# Exploring a nanobody against a Paramecium ubiquitin-like domain

The target is a ubiquitin-like domain-containing protein from Paramecium sonneborni.

Target sequence: MNQNITLLISCQEKGKIYNIEIDADSLVEELIAEFTELLNASNQSVSFLYHQRRLEPKQSFRSQGVVKGSQLELILKHHGGYIIFNQNE

Starting nanobody, numbered sequentially along the chain: QVQLVESVGGLVQPGDSLRLSCAASGPSKIQGFMAWFRQVPGKEREFVSHIDVEGNTKYADSVEGRFTISRDSAKRTVYLQMNTLAPEDTAAYYCAAVLEYYEDGTRPEEFSSWGQGTLVTVSS

Co-folded model of the target and the binder:
């Protein structure tokens, strides 16, 4: 019934660590959306690494082997929108 | 980002019990540390208790043994059971929340979300 897992999430770029609880059956894209809003990162992409592998957004934490107490790395990358700007930075 | 809404406090007699609740609302599906603070007018907010995501609890010395913090993760609600209330417990009680990890989790500046506060008065 309650399938919540706890995650420790480090973000080197912000110098911050987060400790949160979420349903293991949630899609990773849901957490991406939460952290995009939390970090005011609308012009960046948020992704999560688990054991140095990028978690697939359209899959759940459970299906990718993420368990209670797992440590993730949050990666922020600057990306333009689909209206193509020169990506010189 | 998250709204925190405390239950109505009250006016009670010394020795009475009172239970406060604080519900998180909004579209967020994640939870972090939850805490209770209290404040007497003219003084700084004082740590009362916190509960971390693993369910570990911490209490201020002045309330340990009398107050109990608990959480219902399904309801996104934290509770403070206050037993054996005394006049010195009179204060505005605030719930607070934060997603960022802090080793101690007892300082008001570590918390990013706050309820509006609810008054608990213990008559003398």
């Amino acid at each position: 019934m309650n399938q919540n897992i706890t995650l420790l999430i480090s973000c080197q770029e912000k110098g911050k660590i987060y400790n949160i609880e979420i349903d293991a059956d949630s899609l990773v894209e849901e957490l991406i959306a939460e952290f995009t809003e939390l970090l005011n990162a609308s012009n960046q992409s948020v992704s999560f690494l688990y054991h140095q592998r990028r978690l697939e957004p359209k899959q759940s934490f459970r299906s990718q082997g993420v368990v209670k107490g797992s440590q993730l790395e949050l990666i922020l990358k600057h990306h333009g929108g689909y209206i193509i700007f020169n990506q010189n930075e | 980002q998250v709204q925190l809404v405390e239950s109505v406090g009250g006016l009670v007699q010394p020795g009475d019990s009172l239970r406060l609740s604080c519900a998180a609302s909004g579209p967020s599906k994640i939870q972090g540390f939850m805490a209770w603070f209290r404040q007497v007018p003219g003084k700084e907010r004082e740590f009362v208790s916190h509960i971390d995501v693993e369910g570990n609890t911490k209490y201020a010395d002045s309330v340990e043994g009398r107050f109990t913090i608990s959480r219902d993760s399904a309801k996104r609600t934290v509770y403070l059971q206050m037993n054996t209330l005394a006049p010195e417990d009179t204060a505005a009680y605030y719930c607070a929340a934060v997603l960022e990890y802090y080793e101690d989790g007892t300082r008001p500046e570590e918390f990013s979300s706050w309820g509006q506060g609810t008054l608990v008065t213990v008559s003398s």

All structures and outcomes here come from computation, and no affinity has been measured.

## Serine 28 to glycine

What happens when the binder's Ser28, in CDR1, loses its side chain?

Result: Computed binding drops sharply. Serine donates a hydrogen bond to target Glu34, whereas glycine only grazes that residue. A new salt bridge from binder Arg71 to target Glu21 apparently cannot compensate. The starting design remains the incumbent, the best so far.

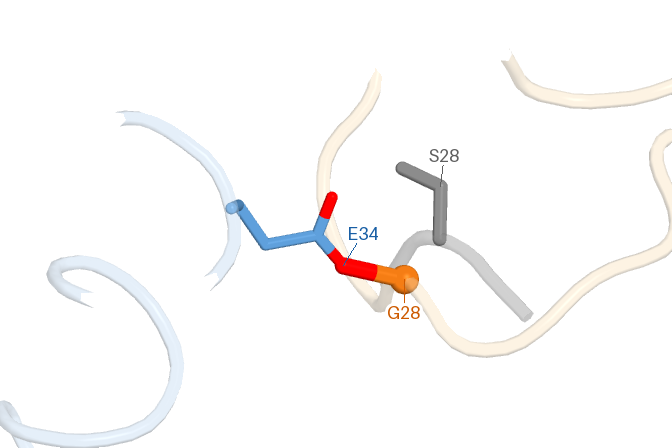
Serine 28 to glycine beside target Glu34, with old side chains gray, new ones orange and target residues blue. Only one of the repeated predictions is pictured each time, with dashes for its possible hydrogen bonds; only those that persist from model to model count as bonds in the text.

## Glutamate 100 to threonine

Can a small, neutral residue replace Glu100 in CDR3?

Result: The mutation is expected to hurt. Glutamate lies against target Lys16 and Tyr18 and forms a salt bridge with the lysine. Threonine, shorter and uncharged, merely brushes this patch.

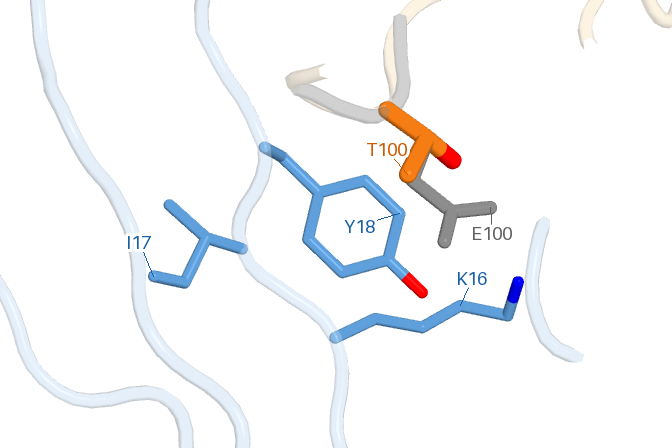
Glutamate 100 to threonine, near target Lys16, Ile17 and Tyr18.

## Glutamate 100 to aspartate

What about a shorter acid at the same position?

Result: Computed binding goes far down. Aspartate keeps the salt bridge to target Lys16 but loses contact with target Tyr18, suggesting that reach matters as well as charge. Binder Arg71 again pairs with target Glu21. The contacts do not explain why the penalty exceeds threonine's.

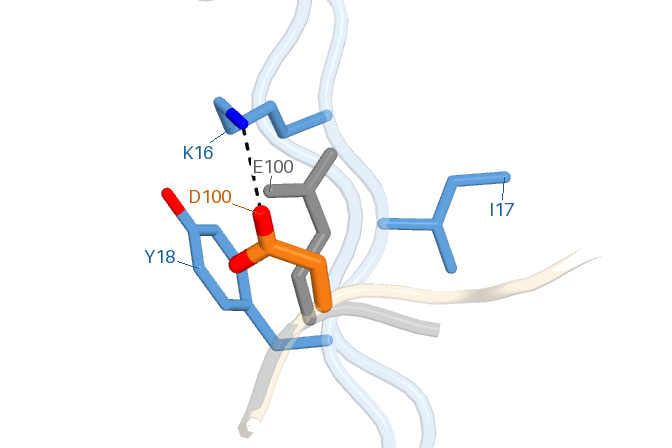
Glutamate 100 to aspartate, near target Lys16, Ile17 and Tyr18.

## Methionine 34 to arginine, glutamate 110 to glutamine

How does the binder respond to gaining a positive charge in CDR1 and losing a negative one in CDR3?

Result: Computed binding goes up, and this candidate becomes the incumbent. Neither position touches the target steadily, before or after. A more positive binder might suit this glutamate-rich surface, but that is conjecture, and neither mutation can be credited alone.

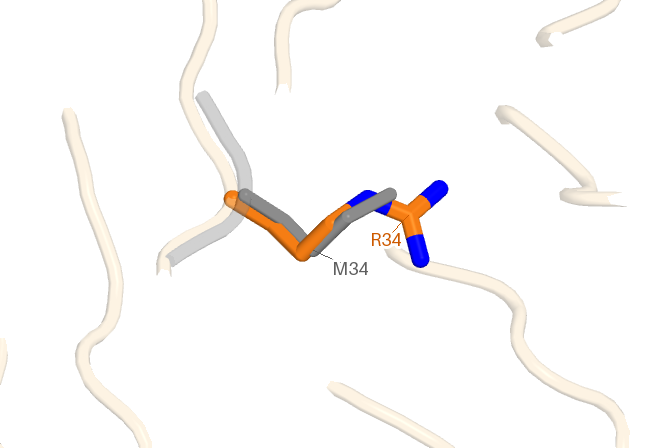
Methionine 34 to arginine, with no target residue close enough to draw.

## Serine 28 to asparagine, lysine 29 to tyrosine

How do an amide and an aromatic ring fare together in CDR1?

Result: The pair is expected to hurt. Asn28 preserves the hydrogen bond to target Glu34. Tyr29 gives up lysine's backbone bond to that glutamate, instead bonding to target Asn4 and resting against it and Ile22. Binder Gln31 gains a hydrogen bond to target Glu21, while binder Leu99 loses target Leu38. The new contacts seem a poor trade.

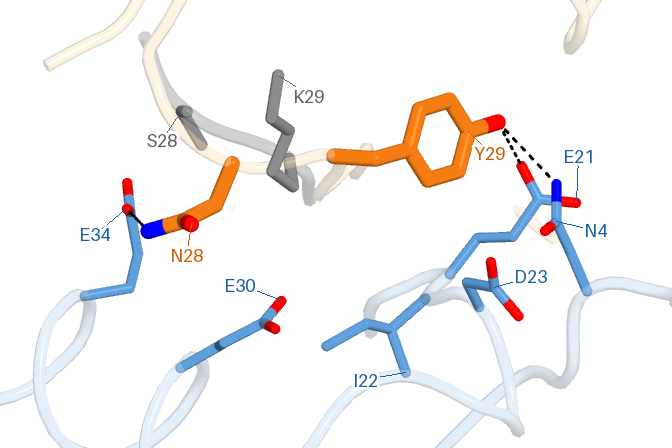
Serine 28 to asparagine and lysine 29 to tyrosine, near target Asn4, Ile22 and Glu34.

## Glutamate 100 to tyrosine

Does an aromatic ring suit this CDR3 position?

Result: Computed binding falls. Tyrosine still lies against target Lys16 and Tyr18 but cannot form the salt bridge. Together, the three substitutions suggest that this site wants both glutamate's length and its charge.

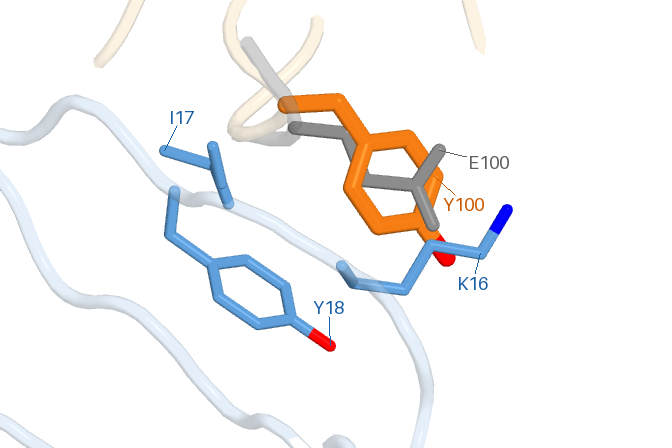
Glutamate 100 to tyrosine, near target Lys16, Ile17 and Tyr18.

## Serine 28 to histidine

Can a polar ring stand in for serine in CDR1?

Result: Histidine is expected to hurt. It leans against target Glu34 without making serine's hydrogen bond. A small hydroxyl is probably better placed to meet this helix residue.

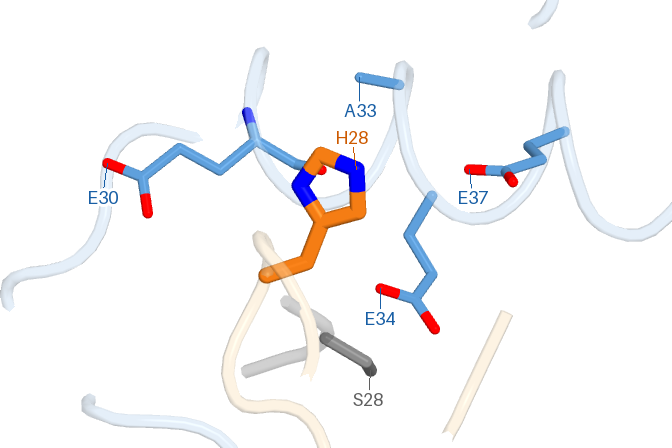
Serine 28 to histidine, facing target Glu30, Ala33, Glu34 and Glu37.

## Tyrosine 101 to glutamate

What if this CDR3 ring becomes an acid?

Result: Computed binding goes down. The backbone hydrogen bond and side-chain contact with target Ile17 survive, but contact with target Asn19 disappears. Tyrosine's broad ring likely covers this strand better than a flexible, charged chain.

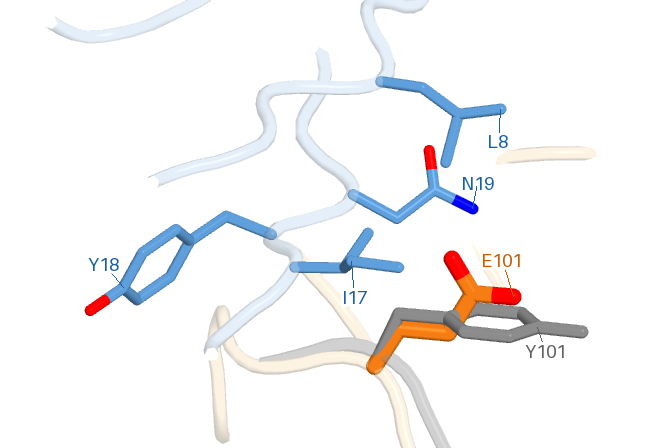
Tyrosine 101 to glutamate, near target Leu8, Ile17, Tyr18 and Asn19.

## Glycine 32 to lysine

How does a long, positive side chain do at this CDR1 position?

Result: It is expected to hurt badly. Glycine just reaches target Asn19, while lysine skims target Glu34 without a salt bridge. Elsewhere, binder Gln1 bonds to target Glu37, and binder Gln31 and Arg71 gain contacts with target Glu21. These shifts may reflect a disturbed loop.

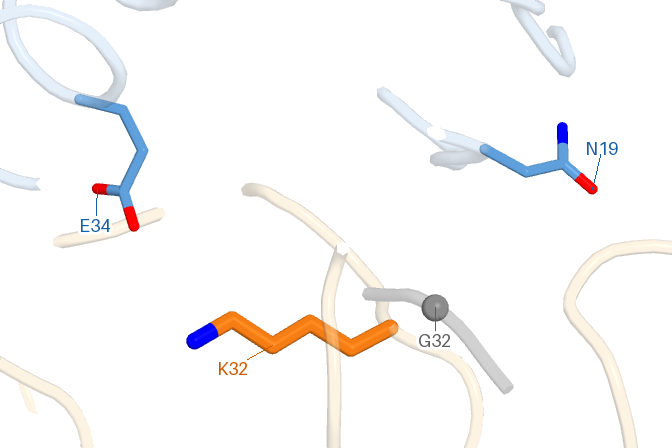
Glycine 32 to lysine, near target Asn19 and Glu34.

## Isoleucine 30 to tyrosine, leucine 99 to threonine

What follows from enlarging a hydrophobic residue in CDR1 while shrinking one in CDR3?

Result: Computed binding falls steeply. Tyr30 keeps isoleucine's contacts with target Ile20, Ile22 and Glu34, and adds Leu31. Thr99 retains the backbone bond to target Asn19 and contact with Ile20, but loses Leu38. Crowding, lost hydrophobic cover or both could be responsible in this greasy patch between strand and helix.

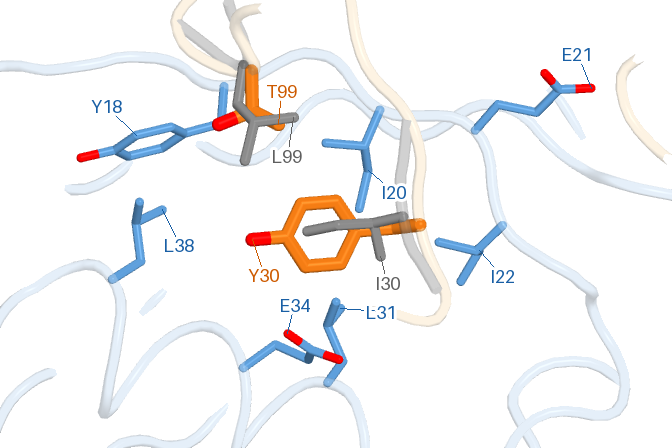
Isoleucine 30 to tyrosine and leucine 99 to threonine, near target Ile20, Ile22, Leu31, Glu34 and Leu38.

## Phenylalanine 33 to leucine

What does swapping this CDR1 ring for a branched chain do?

Result: The mutation is expected to help, and it joins Arg34 and Gln110 in the new incumbent. Phenylalanine hardly touches target Asn19, and leucine has no steady target contact. The contacts leave the gain unexplained, though the loop may settle more comfortably.

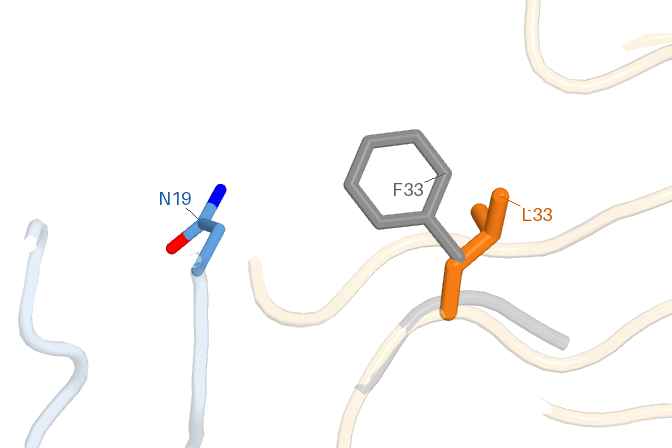
Phenylalanine 33 to leucine, near target Asn19.

## Serine 28 to leucine, glycine 32 to leucine

How does CDR1 take two added leucines?

Result: Computed binding goes down by a large margin. Leu28 rests on target Glu34 without hydrogen bonding, and Leu32 only grazes target Ile20. Binder Leu99 shifts from target Ile20 to Tyr18, and binder Val53 and Ser73 lose target Glu21. Binder Ile30 and Gln31 gain contacts, but overall the fit appears disrupted, and either mutation could contribute.

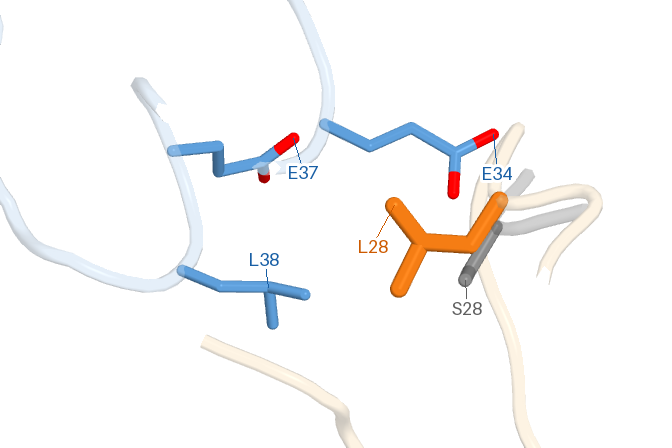
Serine 28 to leucine, near target Glu34, Glu37 and Leu38.

## Glutamine 31 to valine, valine 53 to leucine

What comes of a valine in CDR1 combined with a leucine in CDR2?

Result: The combination is expected to hurt greatly. Val31 keeps the backbone bond to target Glu21, and Leu53 still covers target Thr6, Asn19, Ile20 and Glu21. However, binder Glu54 no longer nestles against target Thr6, and framework Ser73 loses its hydrogen bond to target Glu21. The damage may therefore come through neighbouring contacts.

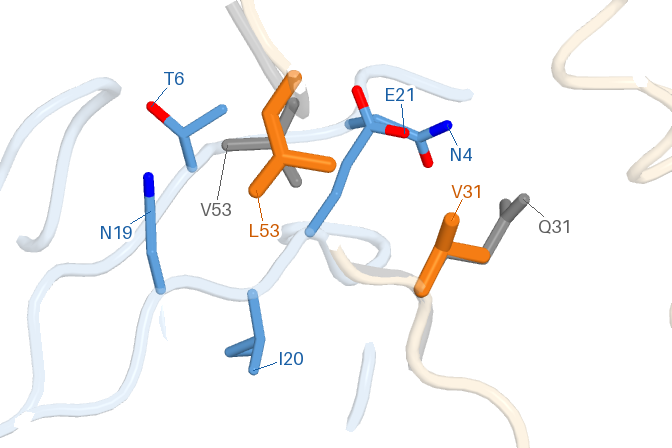
Glutamine 31 to valine and valine 53 to leucine, near target Thr6, Asn19, Ile20 and Glu21.

## Leucine 99 to phenylalanine

Would a larger hydrophobic residue make a difference in CDR3?

Result: Computed binding holds about level, so the incumbent stays. Like leucine, phenylalanine bonds through its backbone to target Asn19 and contacts target Ile20 and Leu38. Either side chain seems able to span strand and helix.

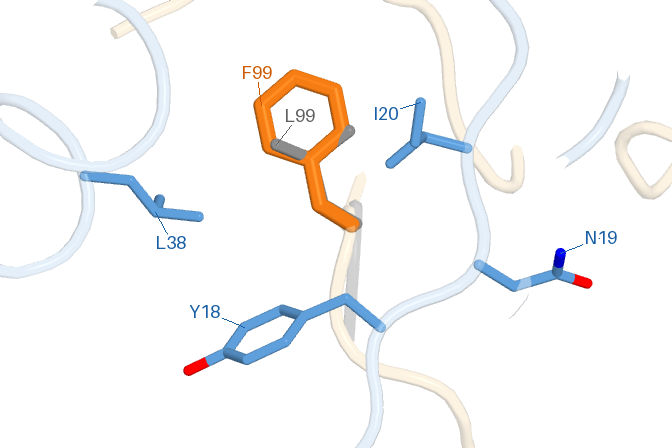
Leucine 99 to phenylalanine, near target Tyr18, Asn19, Ile20 and Leu38.

## Lysine 29 to isoleucine

What if this CDR1 lysine becomes hydrophobic?

Result: Little change is expected, and the incumbent keeps its lysine. Isoleucine preserves the backbone bond to target Glu34 and adds contact with target Ile22, Glu30 and Glu34. The backbone bond may matter more here than the charge.

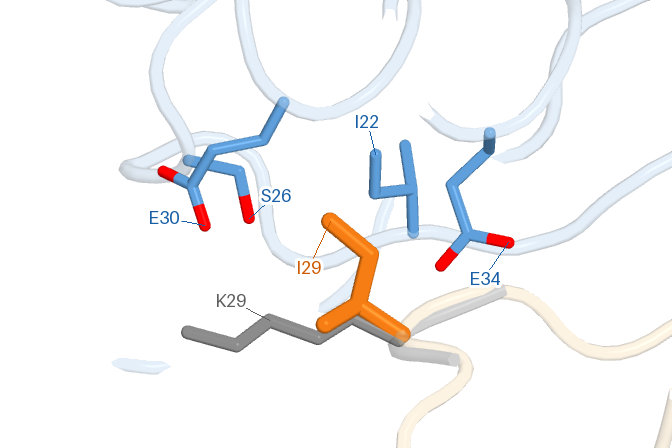
Lysine 29 to isoleucine, near target Ile22, Glu30 and Glu34.

## Glycine 32 to histidine

How does a polar ring fare in place of this CDR1 glycine?

Result: Computed binding drops heavily. Histidine loses glycine's faint touch on target Asn19 and finds no steady partner. Binder Gln31 gains contact with target Glu21, while binder Ser73 loses its bond there. All three replacements of Gly32 accompany large losses, suggesting that the loop needs glycine's small size or backbone freedom.

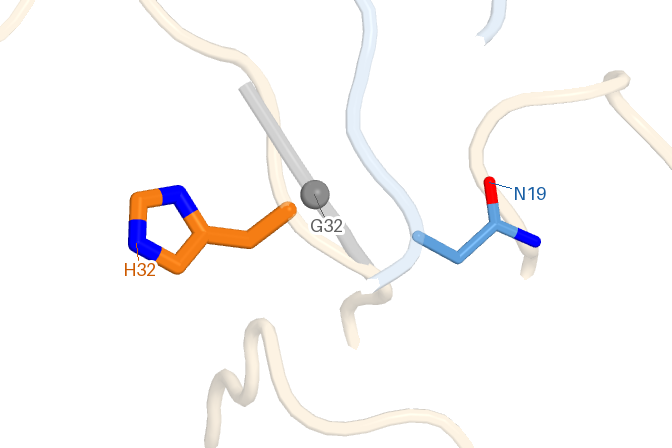
Glycine 32 to histidine, near target Asn19.

## The final design

The best design overall carries phenylalanine 33 to leucine, methionine 34 to arginine and glutamate 110 to glutamine. Its computed binding is far above that of the start, and its interface is predicted with confidence.

Final sequence: QVQLVESVGGLVQPGDSLRLSCAASGPSKIQGLRAWFRQVPGKEREFVSHIDVEGNTKYADSVEGRFTISRDSAKRTVYLQMNTLAPEDTAAYYCAAVLEYYEDGTRPEQFSSWGQGTLVTVSS

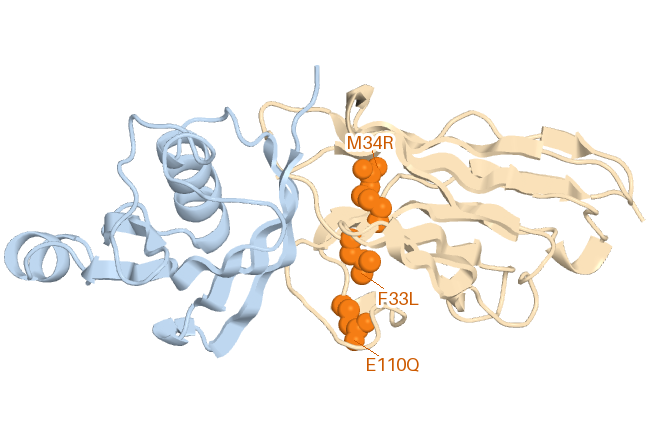
The final complex, with the target pale blue, the binder pale orange and the mutated side chains as orange spheres.

## What this target wants

The predictions favor a binder that pairs backbone to backbone with the target's strand: binder Tyr101 with Ile17, Leu99 with Asn19 and Gln31 with Glu21. Binder Ile30 and either leucine or phenylalanine at 99 cover the hydrophobic patch around target Ile20, while Tyr101 supplies a broad ring.

Around that core, they favor a small hydroxyl at binder position 28 and a backbone bond from 29, both to target Glu34, and a long acid at 100 for target Lys16 and Tyr18. Binder Val53 lies across the strands, Glu54 bonds to target Thr6, and Ser73 bonds to target Glu21.

They disfavor bulky side chains at binder position 32 and shortening or neutralizing Glu100. Extra contacts alone are a poor guide: the predicted gains come from binder Leu33 and the Arg34 and Gln110 pair, none of which steadily touches the target.